# Side-chain swaps in a minibinder against a Terriglobus saanensis acetyltransferase

An arginine on a β-strand marked the centre of the site on this GCN5-related N-acetyltransferase from Terriglobus saanensis. A partly nonpolar helix lay on one side of it, and leucines and glutamates on the other. The starting binder, 82 residues in three helices, met this surface mainly through its third helix.

Target sequence, possibly one domain of the protein: MIRRAVLGDIEAMRELATEAKEAPHWLEADYRALVEVGVSGVAEIEGVLAGFICGRVLLPGLEAELESIVVAKKYRRQGVGKALSDWLLHAIAAKEVRLEVRESNAAARSMYRAMGFEDVGLRRGYYSQPVEDAILMLRTDVSR

Starting binder: FSKFLKQVEEYVKEFEELAKEVPPEQREKLKLAINDFIENAFNLYDEYEEEGMSEEELFERLEAIYKYHKKSMEKFIERFKQ

The two are predicted to dock like this:
């Protein structure tokens, strides 16, 4: 089940993030803002948090950004990441959604392309540990 | 309530100064972001009145909302700085 994140989910979200090397090192206050003001969702399977997604609205109705997606190791490759992303795209209701992704993350890039994201740029040395370029991707939603 | 409004007004002035960093045609779009901040701030105030939140917590959470919106505006503005 995909549902909107609530403040009570933050502890579990942070715990999941410690398992993922690609997850951001956000403070509790950062998670709180993304849950309260941003658009964030969780995947729950039999009462267990299987993953989460955080989005940020830049311009209401017009521009948003996918900030992070984390899927628990146990639940990877079971469609959880796509379900979270589909939920976010619907809930955030923005004309354009942007993201950055490690150039080497072929699986995530393939998933995003299948969802309508296109490569639109490259930011050299954007990531660290290790240093790596970011691919910038954009999805433009055709209003219904 | 008076103290809260004053703080919101100060944050809005800061956002208006940030908006000057983009061309005029983009500034109208940033008004949407500023209005969104104002709505979130007043929704927080309604929660404060209804749920027994301390005044200290109210202003702490208002600052968090401000920082969220500041970062959002900075991300948008960054695309126009080359």
């Amino acid at each position: 089940m995909i549902r909107r994140a609530v403040l009570g989910d933050i502890e579990a979200m942070r715990e999941l993030a410690t398992e993922a090397k690609e997850a951001p090192h956000w403070l509790e206050a950062d998670y709180r803002a993304l849950v309260e003001v941003g658009v964030s969702g969780v995947a729950e399977i039999e009462g267990v948090l299987a993953g989460f997604i955080c989005g940020r609205v830049l311009l209401p109705g017009l521009e948003a950004e996918l900030e992070s997606i984390v899927v628990a190791k146990k639940y990877r490759r079971q469609g959880v990441g796509k379900a979270l992303s589909d939920w976010l795209l619907h809930a955030i209701a923005a004309k354009e959604v942007r993201l950055e992704v490690r150039e080497s993350n072929a699986a995530a890039r393939s998933m995003y392309r299948a969802m309508g994201f296109e490569d639109v740029g490259l930011r050299r040395g954007y990531y660290s540990q290790p240093v790596e370029d970011a691919i910038l991707m954009l999805r433009t939603d055709v209003s219904r | 309530f008076s103290k809260f409004l004053k703080q919101v007004e100060e944050y809005v002035k800061e956002f208006e100064e940030l908006a000057k960093e983009v061309p005029p045609e983009q500034r109208e779009k940033l008004k949407l972001a500023i209005n969104d901040f104002i709505e979130n701030a007043f929704n927080l105030y309604d929660e404060y009145e209804e749920e027994g939140m301390s005044e200290e917590e109210l202003f702490e959470r208002l600052e968090a909302i401000y920082k969220y919106h500041k970062k959002s505006m900075e991300k948008f503005i960054e695309r126009f700085k080359q």

All structures were computed, and every effect on binding was a prediction drawn from the modelled interface, with nothing measured. Each round made swaps in the binder and was compared with the baseline, the best design up to that point.

## 1. A33K

A33K ranked worse and was dropped. The binder's alanine, on helix 2, had grazed target L58, L59 and P60, whereas the lysine variant could not be placed reliably on the target. A long, charged side chain probably suited that nonpolar patch poorly.

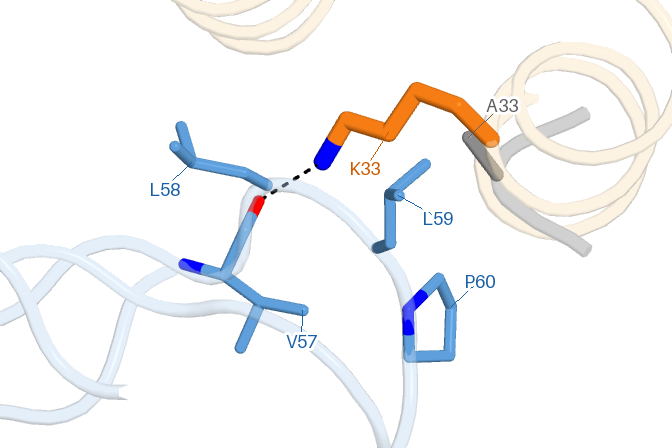
A33K beside target V57, L58, L59 and P60, with the old side chain gray, the new one orange and target residues blue. Only one of the repeated predictions is pictured each time, with dashes for its possible hydrogen bonds; the text goes by what most predictions agree on, which may be fewer bonds.

## 2. A64S/F76M

With A64S/F76M, both on helix 3, the design ranked better and became the baseline. Binder F76 had rested on target L59 and E63; methionine kept these and also reached L58, perhaps because a flexible chain fitted the leucines more closely than a ring. S64 brushed target A33, where alanine had made no lasting contact. Binder R79 gained a salt bridge to target E65, while K29, S72 and K75 lost some packing. Neither swap could be credited alone.

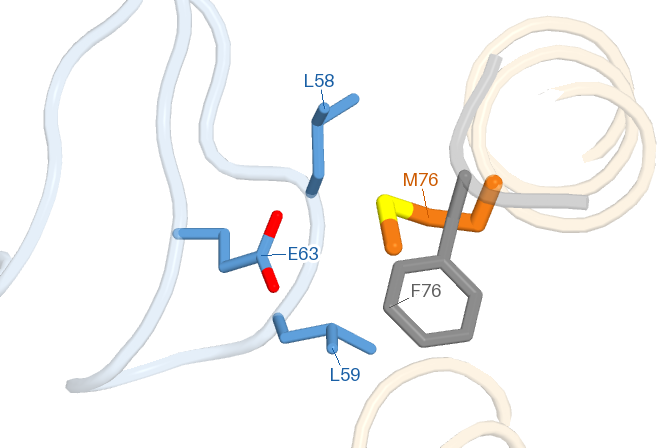
F76M with target L58, L59 and E63.

## 3. F4H

F4H ranked better and was kept. Neither side chain at this helix 1 position touched the target consistently, and binder I65 lost its packing against target V37. The contacts did not explain the gain.

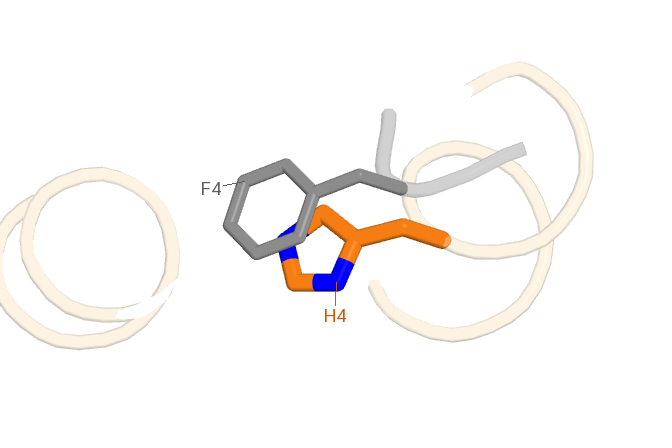
F4H, with no target residue near enough to be drawn.

## 4. K81L

The K81L variant ranked better and replaced the baseline. Position 81, at the end of helix 3, stayed clear of the target with either residue. Elsewhere, binder H69 settled against target V37 and binder E78 formed a salt bridge with target R123. Leucine favors helices, so it may have acted indirectly by steadying this one.

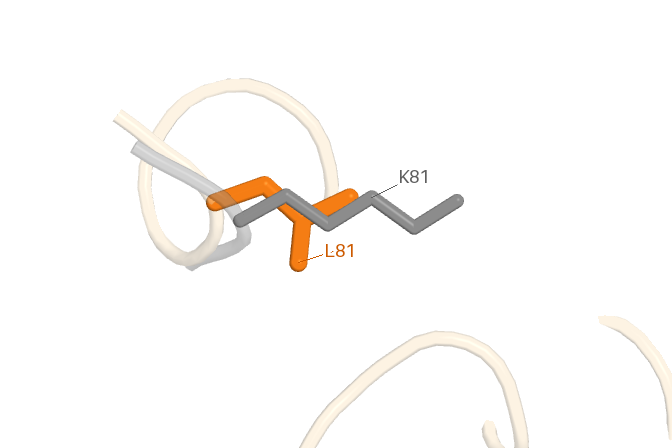
K81L, with no target residue within drawing distance.

## 5. N40Y/E78D

N40Y/E78D ranked far worse and was discarded. On helix 2, tyrosine packed against target V37, which asparagine had only skimmed, while D78 preserved the salt bridge to target R123. Binder K29 and K75 gained contacts, but H69 left target V37, M76 left target E63, and R79 lost its bridge to target E65. The tyrosine may have displaced H69, or the shorter aspartate may have pulled on helix 3.

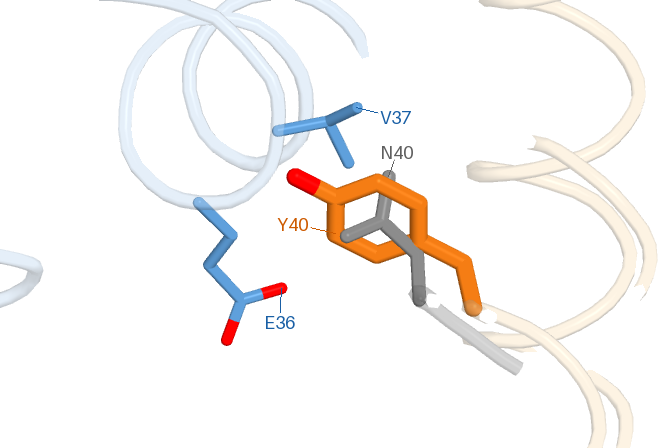
N40Y with target E36 and V37.

## 6. H4F/D36A/M76F

Combining H4F/D36A/M76F gave a design that ranked far worse, so the baseline stood. Position 4 again made no lasting contact. Binder D36 had packed on target P60, which the smaller alanine hardly reached, and phenylalanine at 76 gave up target L58. Binder K29 and S72 regained packing, but R79 lost its bridge to target E65. Thinner coverage of L58 and P60 was a plausible cause, though the swaps were not separated.

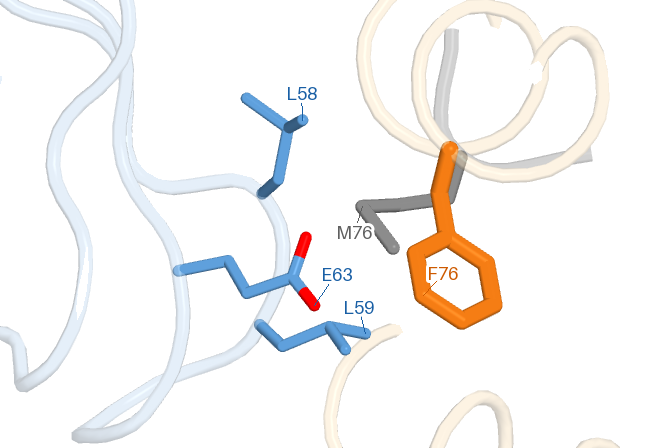
M76F with target L58, L59 and E63.

## 7. K75F

K75F ranked far worse and was rejected. The binder's lysine, on helix 3, had lain along target R56, L58 and E65 and formed a salt bridge with E65. With phenylalanine, no dependable complex emerged. The site appeared to need both features of lysine: a slender hydrocarbon stem for packing and a positive tip for the glutamate.

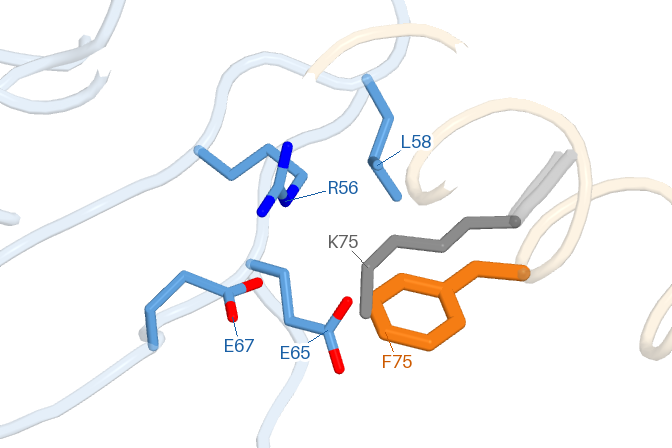
K75F with target R56, L58, E65 and E67.

## 8. K29M/M76I

The pair K29M/M76I ranked worse and was not retained. M29, on helix 2, lightly touched target L59 and L62, little more than lysine had done. I76 held target L58 and L59 but missed E63, and binder R79 lost its bridge to target E65. The shorter, branched isoleucine may have lacked methionine's reach, although a cost from K29M could not be excluded.

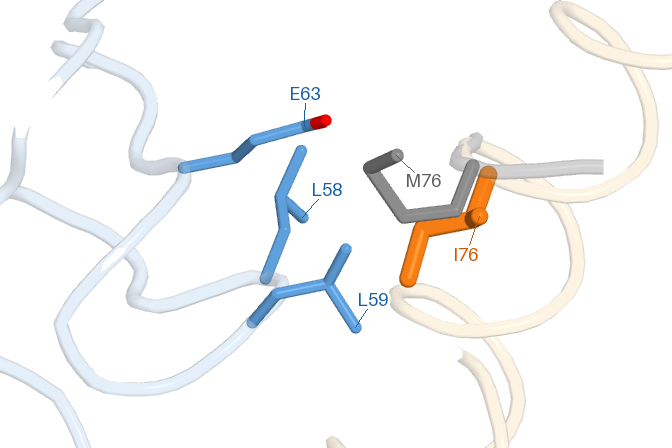
M76I with target L58, L59 and E63.

## 9. F1M/Y68F/R79L

F1M/Y68F/R79L ranked better, and all three swaps were carried forward. Position 1 remained away from the target. F68 kept the tyrosine's packing on target A33, V37, G38 and R56 and its backbone hydrogen bond to R56, and it added L34. L79 surrendered the arginine's salt bridges to target E63 and E65, but still packed on target R98, now without a like charge beside it.

Binder S72 regained packing on target R56, and binder R61 no longer lay close to the similarly charged target R32. Better nonpolar contact and less repulsion may together have outweighed the lost bridges.

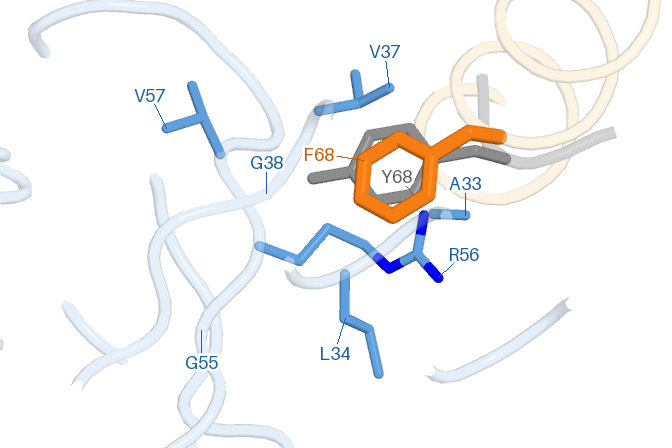
Y68F with target A33, L34, V37, G38, G55, R56 and V57.

## 10. F68Y/L79E

After F68Y/L79E, the design ranked far worse and was set aside. F68 had occupied the pocket between the target's helix and R56, and L79 had leaned on target R98; the variant had no reliable binding mode. Earlier baselines had tolerated tyrosine at 68, which made the glutamate the likelier cause. Although opposite in charge to R98, it may have been repelled by nearby target E63 and E65.

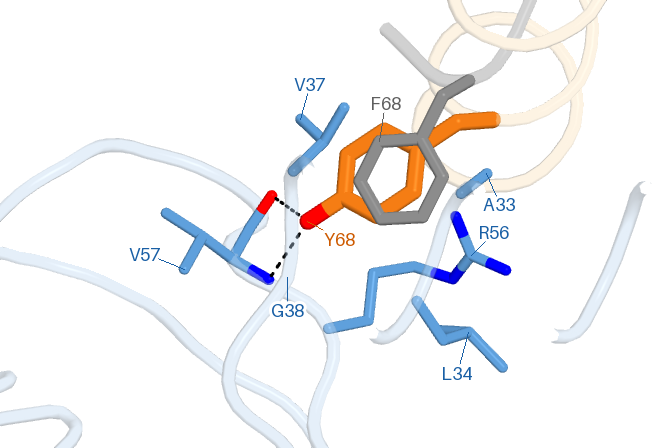
F68Y with target A33, L34, V37, G38, R56 and V57.

## 11. L79T

L79T alone ranked far worse, leaving leucine in place. Threonine hydrogen-bonded to target R98 instead of packing against it. Binder K29 picked up target L59, but D36 lost target P60, and S72 and K75 no longer packed on target R56. The hydrogen bond seemed a poor exchange for nonpolar contact with the arginine's long stem.

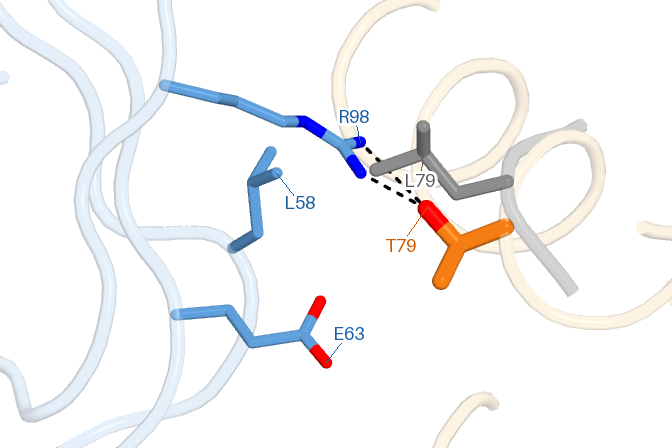
L79T with target L58, E63 and R98.

## 12. F68W

F68W ranked better and was adopted. Tryptophan met the same target residues as phenylalanine, A33, L34, V37, G38 and R56, and kept the backbone hydrogen bond to R56. Binder S64 gained a hydrogen bond to target D30, and binder R61 packed against target R32 despite their like charges. The larger ring probably filled the pocket more fully and adjusted how helix 3 sat.

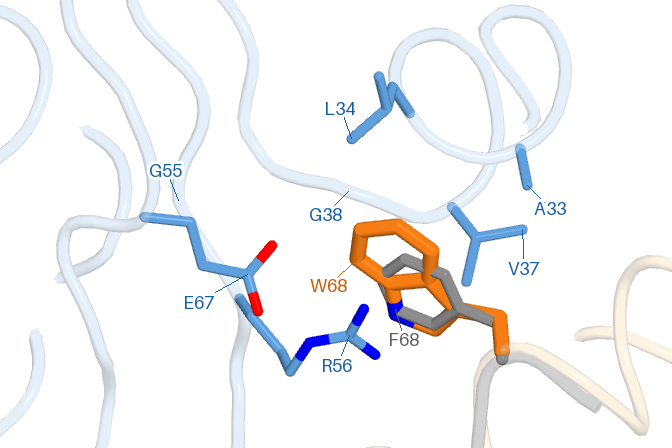
F68W with target A33, L34, V37, G38, G55, R56 and E67.

## 13. L79F

With L79F, the design ranked worse, and the swap was dropped. Phenylalanine packed on target R98 as leucine had, but binder S64, far along the same helix, lost its hydrogen bond to target D30. The bulkier ring may have shifted the helix, suggesting that shape mattered here as well as hydrophobicity.

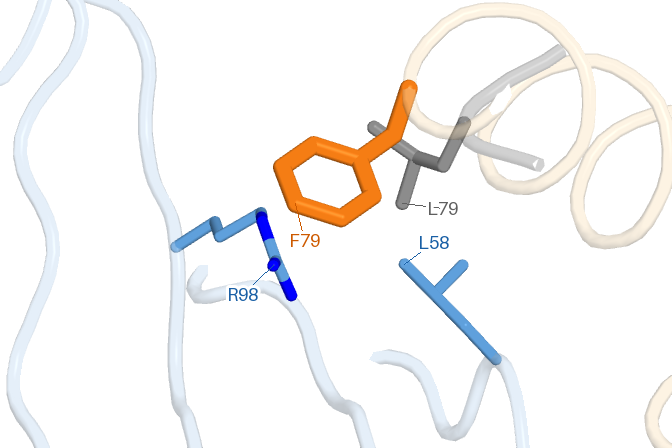
L79F with target L58 and R98.

## 14. W68T/K71W/L79I

W68T/K71W/L79I ranked far worse and went no further. T68 reached only target A33 and V37, losing L34, G38 and R56. W71 removed the lysine's like charge beside target R56 and packed on R56 and E65, while I79 stayed on target R98. Binder K75 gained a bridge to target E100 but came near the positive R123; S64 lost target D30 and S72 lost target R56. The largely emptied pocket at 68 was a likely, though not isolated, cause.

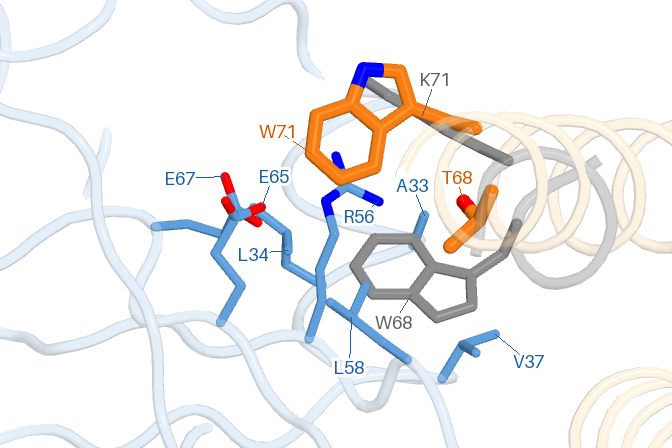
W68T and K71W with target A33, L34, V37, R56, L58, E65 and E67.

## 15. D36W/W68Q

The D36W/W68Q design ranked far worse and was discarded. W36 packed on target P60, as aspartate had. Q68 touched target A33 and L34 and hydrogen-bonded to R56, but no longer packed on V37, G38 or R56. Binder S64 switched from target D30 to the backbone of A29, K71 bridged to D30, and N40 met V37, while S72 and K75 lost contacts with target R56. These new contacts apparently could not replace the ring, though W36 may also have cost something.

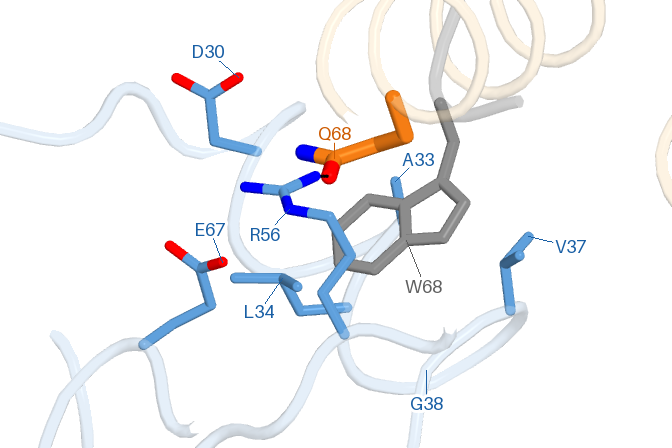
W68Q with target D30, A33, L34, V37, G38, R56 and E67.

## 16. W68Y

W68Y ranked worse, so tryptophan stayed. Tyrosine kept most of the pocket contacts and added a hydrogen bond to the backbone of target V57, but it missed L34. Binder R61 stopped packing on target R32, and S64 lost its bond to target D30. Filling the pocket seemed to matter more than the extra hydrogen bond.

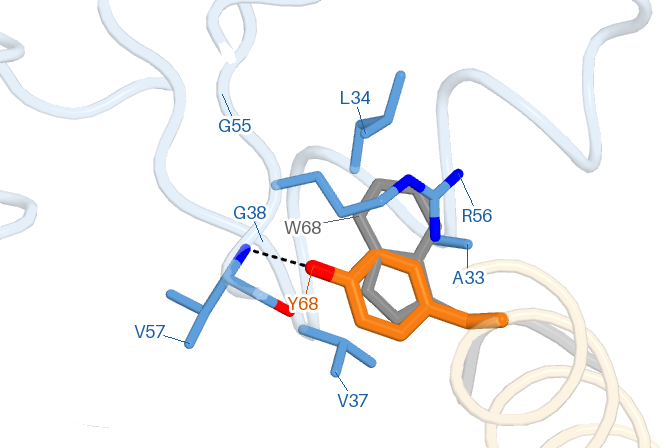
W68Y with target A33, L34, V37, G38, G55, R56 and V57.

## The final design and the target's preferences

The best design overall came from round 12 and carried F1M/F4H/A64S/Y68W/F76M/R79L/K81L. It ranked far better than the start, and its interface was predicted with confidence.

Final binder: MSKHLKQVEEYVKEFEELAKEVPPEQREKLKLAINDFIENAFNLYDEYEEEGMSEEELFERLESIYKWHKKSMEKMIELFLQ

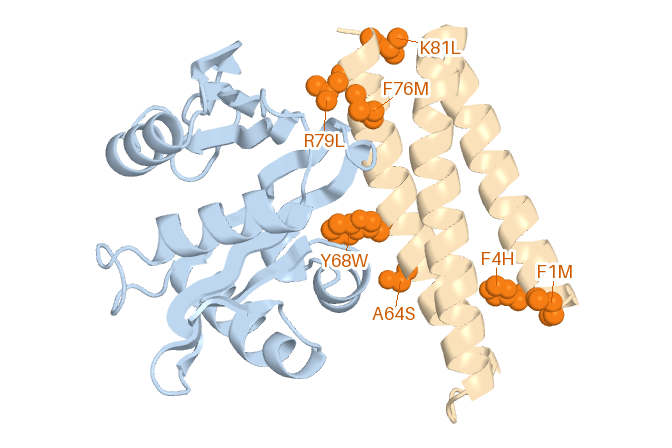
The final complex, with the target pale blue, the binder pale orange and the side chains that differ from the start as orange spheres.

The predictions favored an interface carried by binder helix 3. Position 68 did best with a large aromatic ring, tryptophan above phenylalanine or tyrosine, covering target A33, L34, V37, G38 and R56. Position 75 favored lysine, paired with target E65, and position 79 a medium-sized nonpolar leucine against target R98. Flexible methionine at 76, spanning target L58, L59 and E63, was preferred, although it was never tested alone.

In support, binder S64 and S72 hydrogen-bonded to target D30 and R56, R61 formed a salt bridge with target E36, and H69, K71 and D36 packed on target V37, R56 and P60, respectively. Histidine at 4 and leucine at 81 were favored without touching the target.

The predictions argued against lysine at binder position 33, phenylalanine at 75, and threonine or phenylalanine at 79. Smaller polar residues at 68 and glutamate at 79 also looked unfavorable, though they appeared only alongside other swaps. At 68 and 79, a new hydrogen bond did not make up for lost packing in the modelled complexes.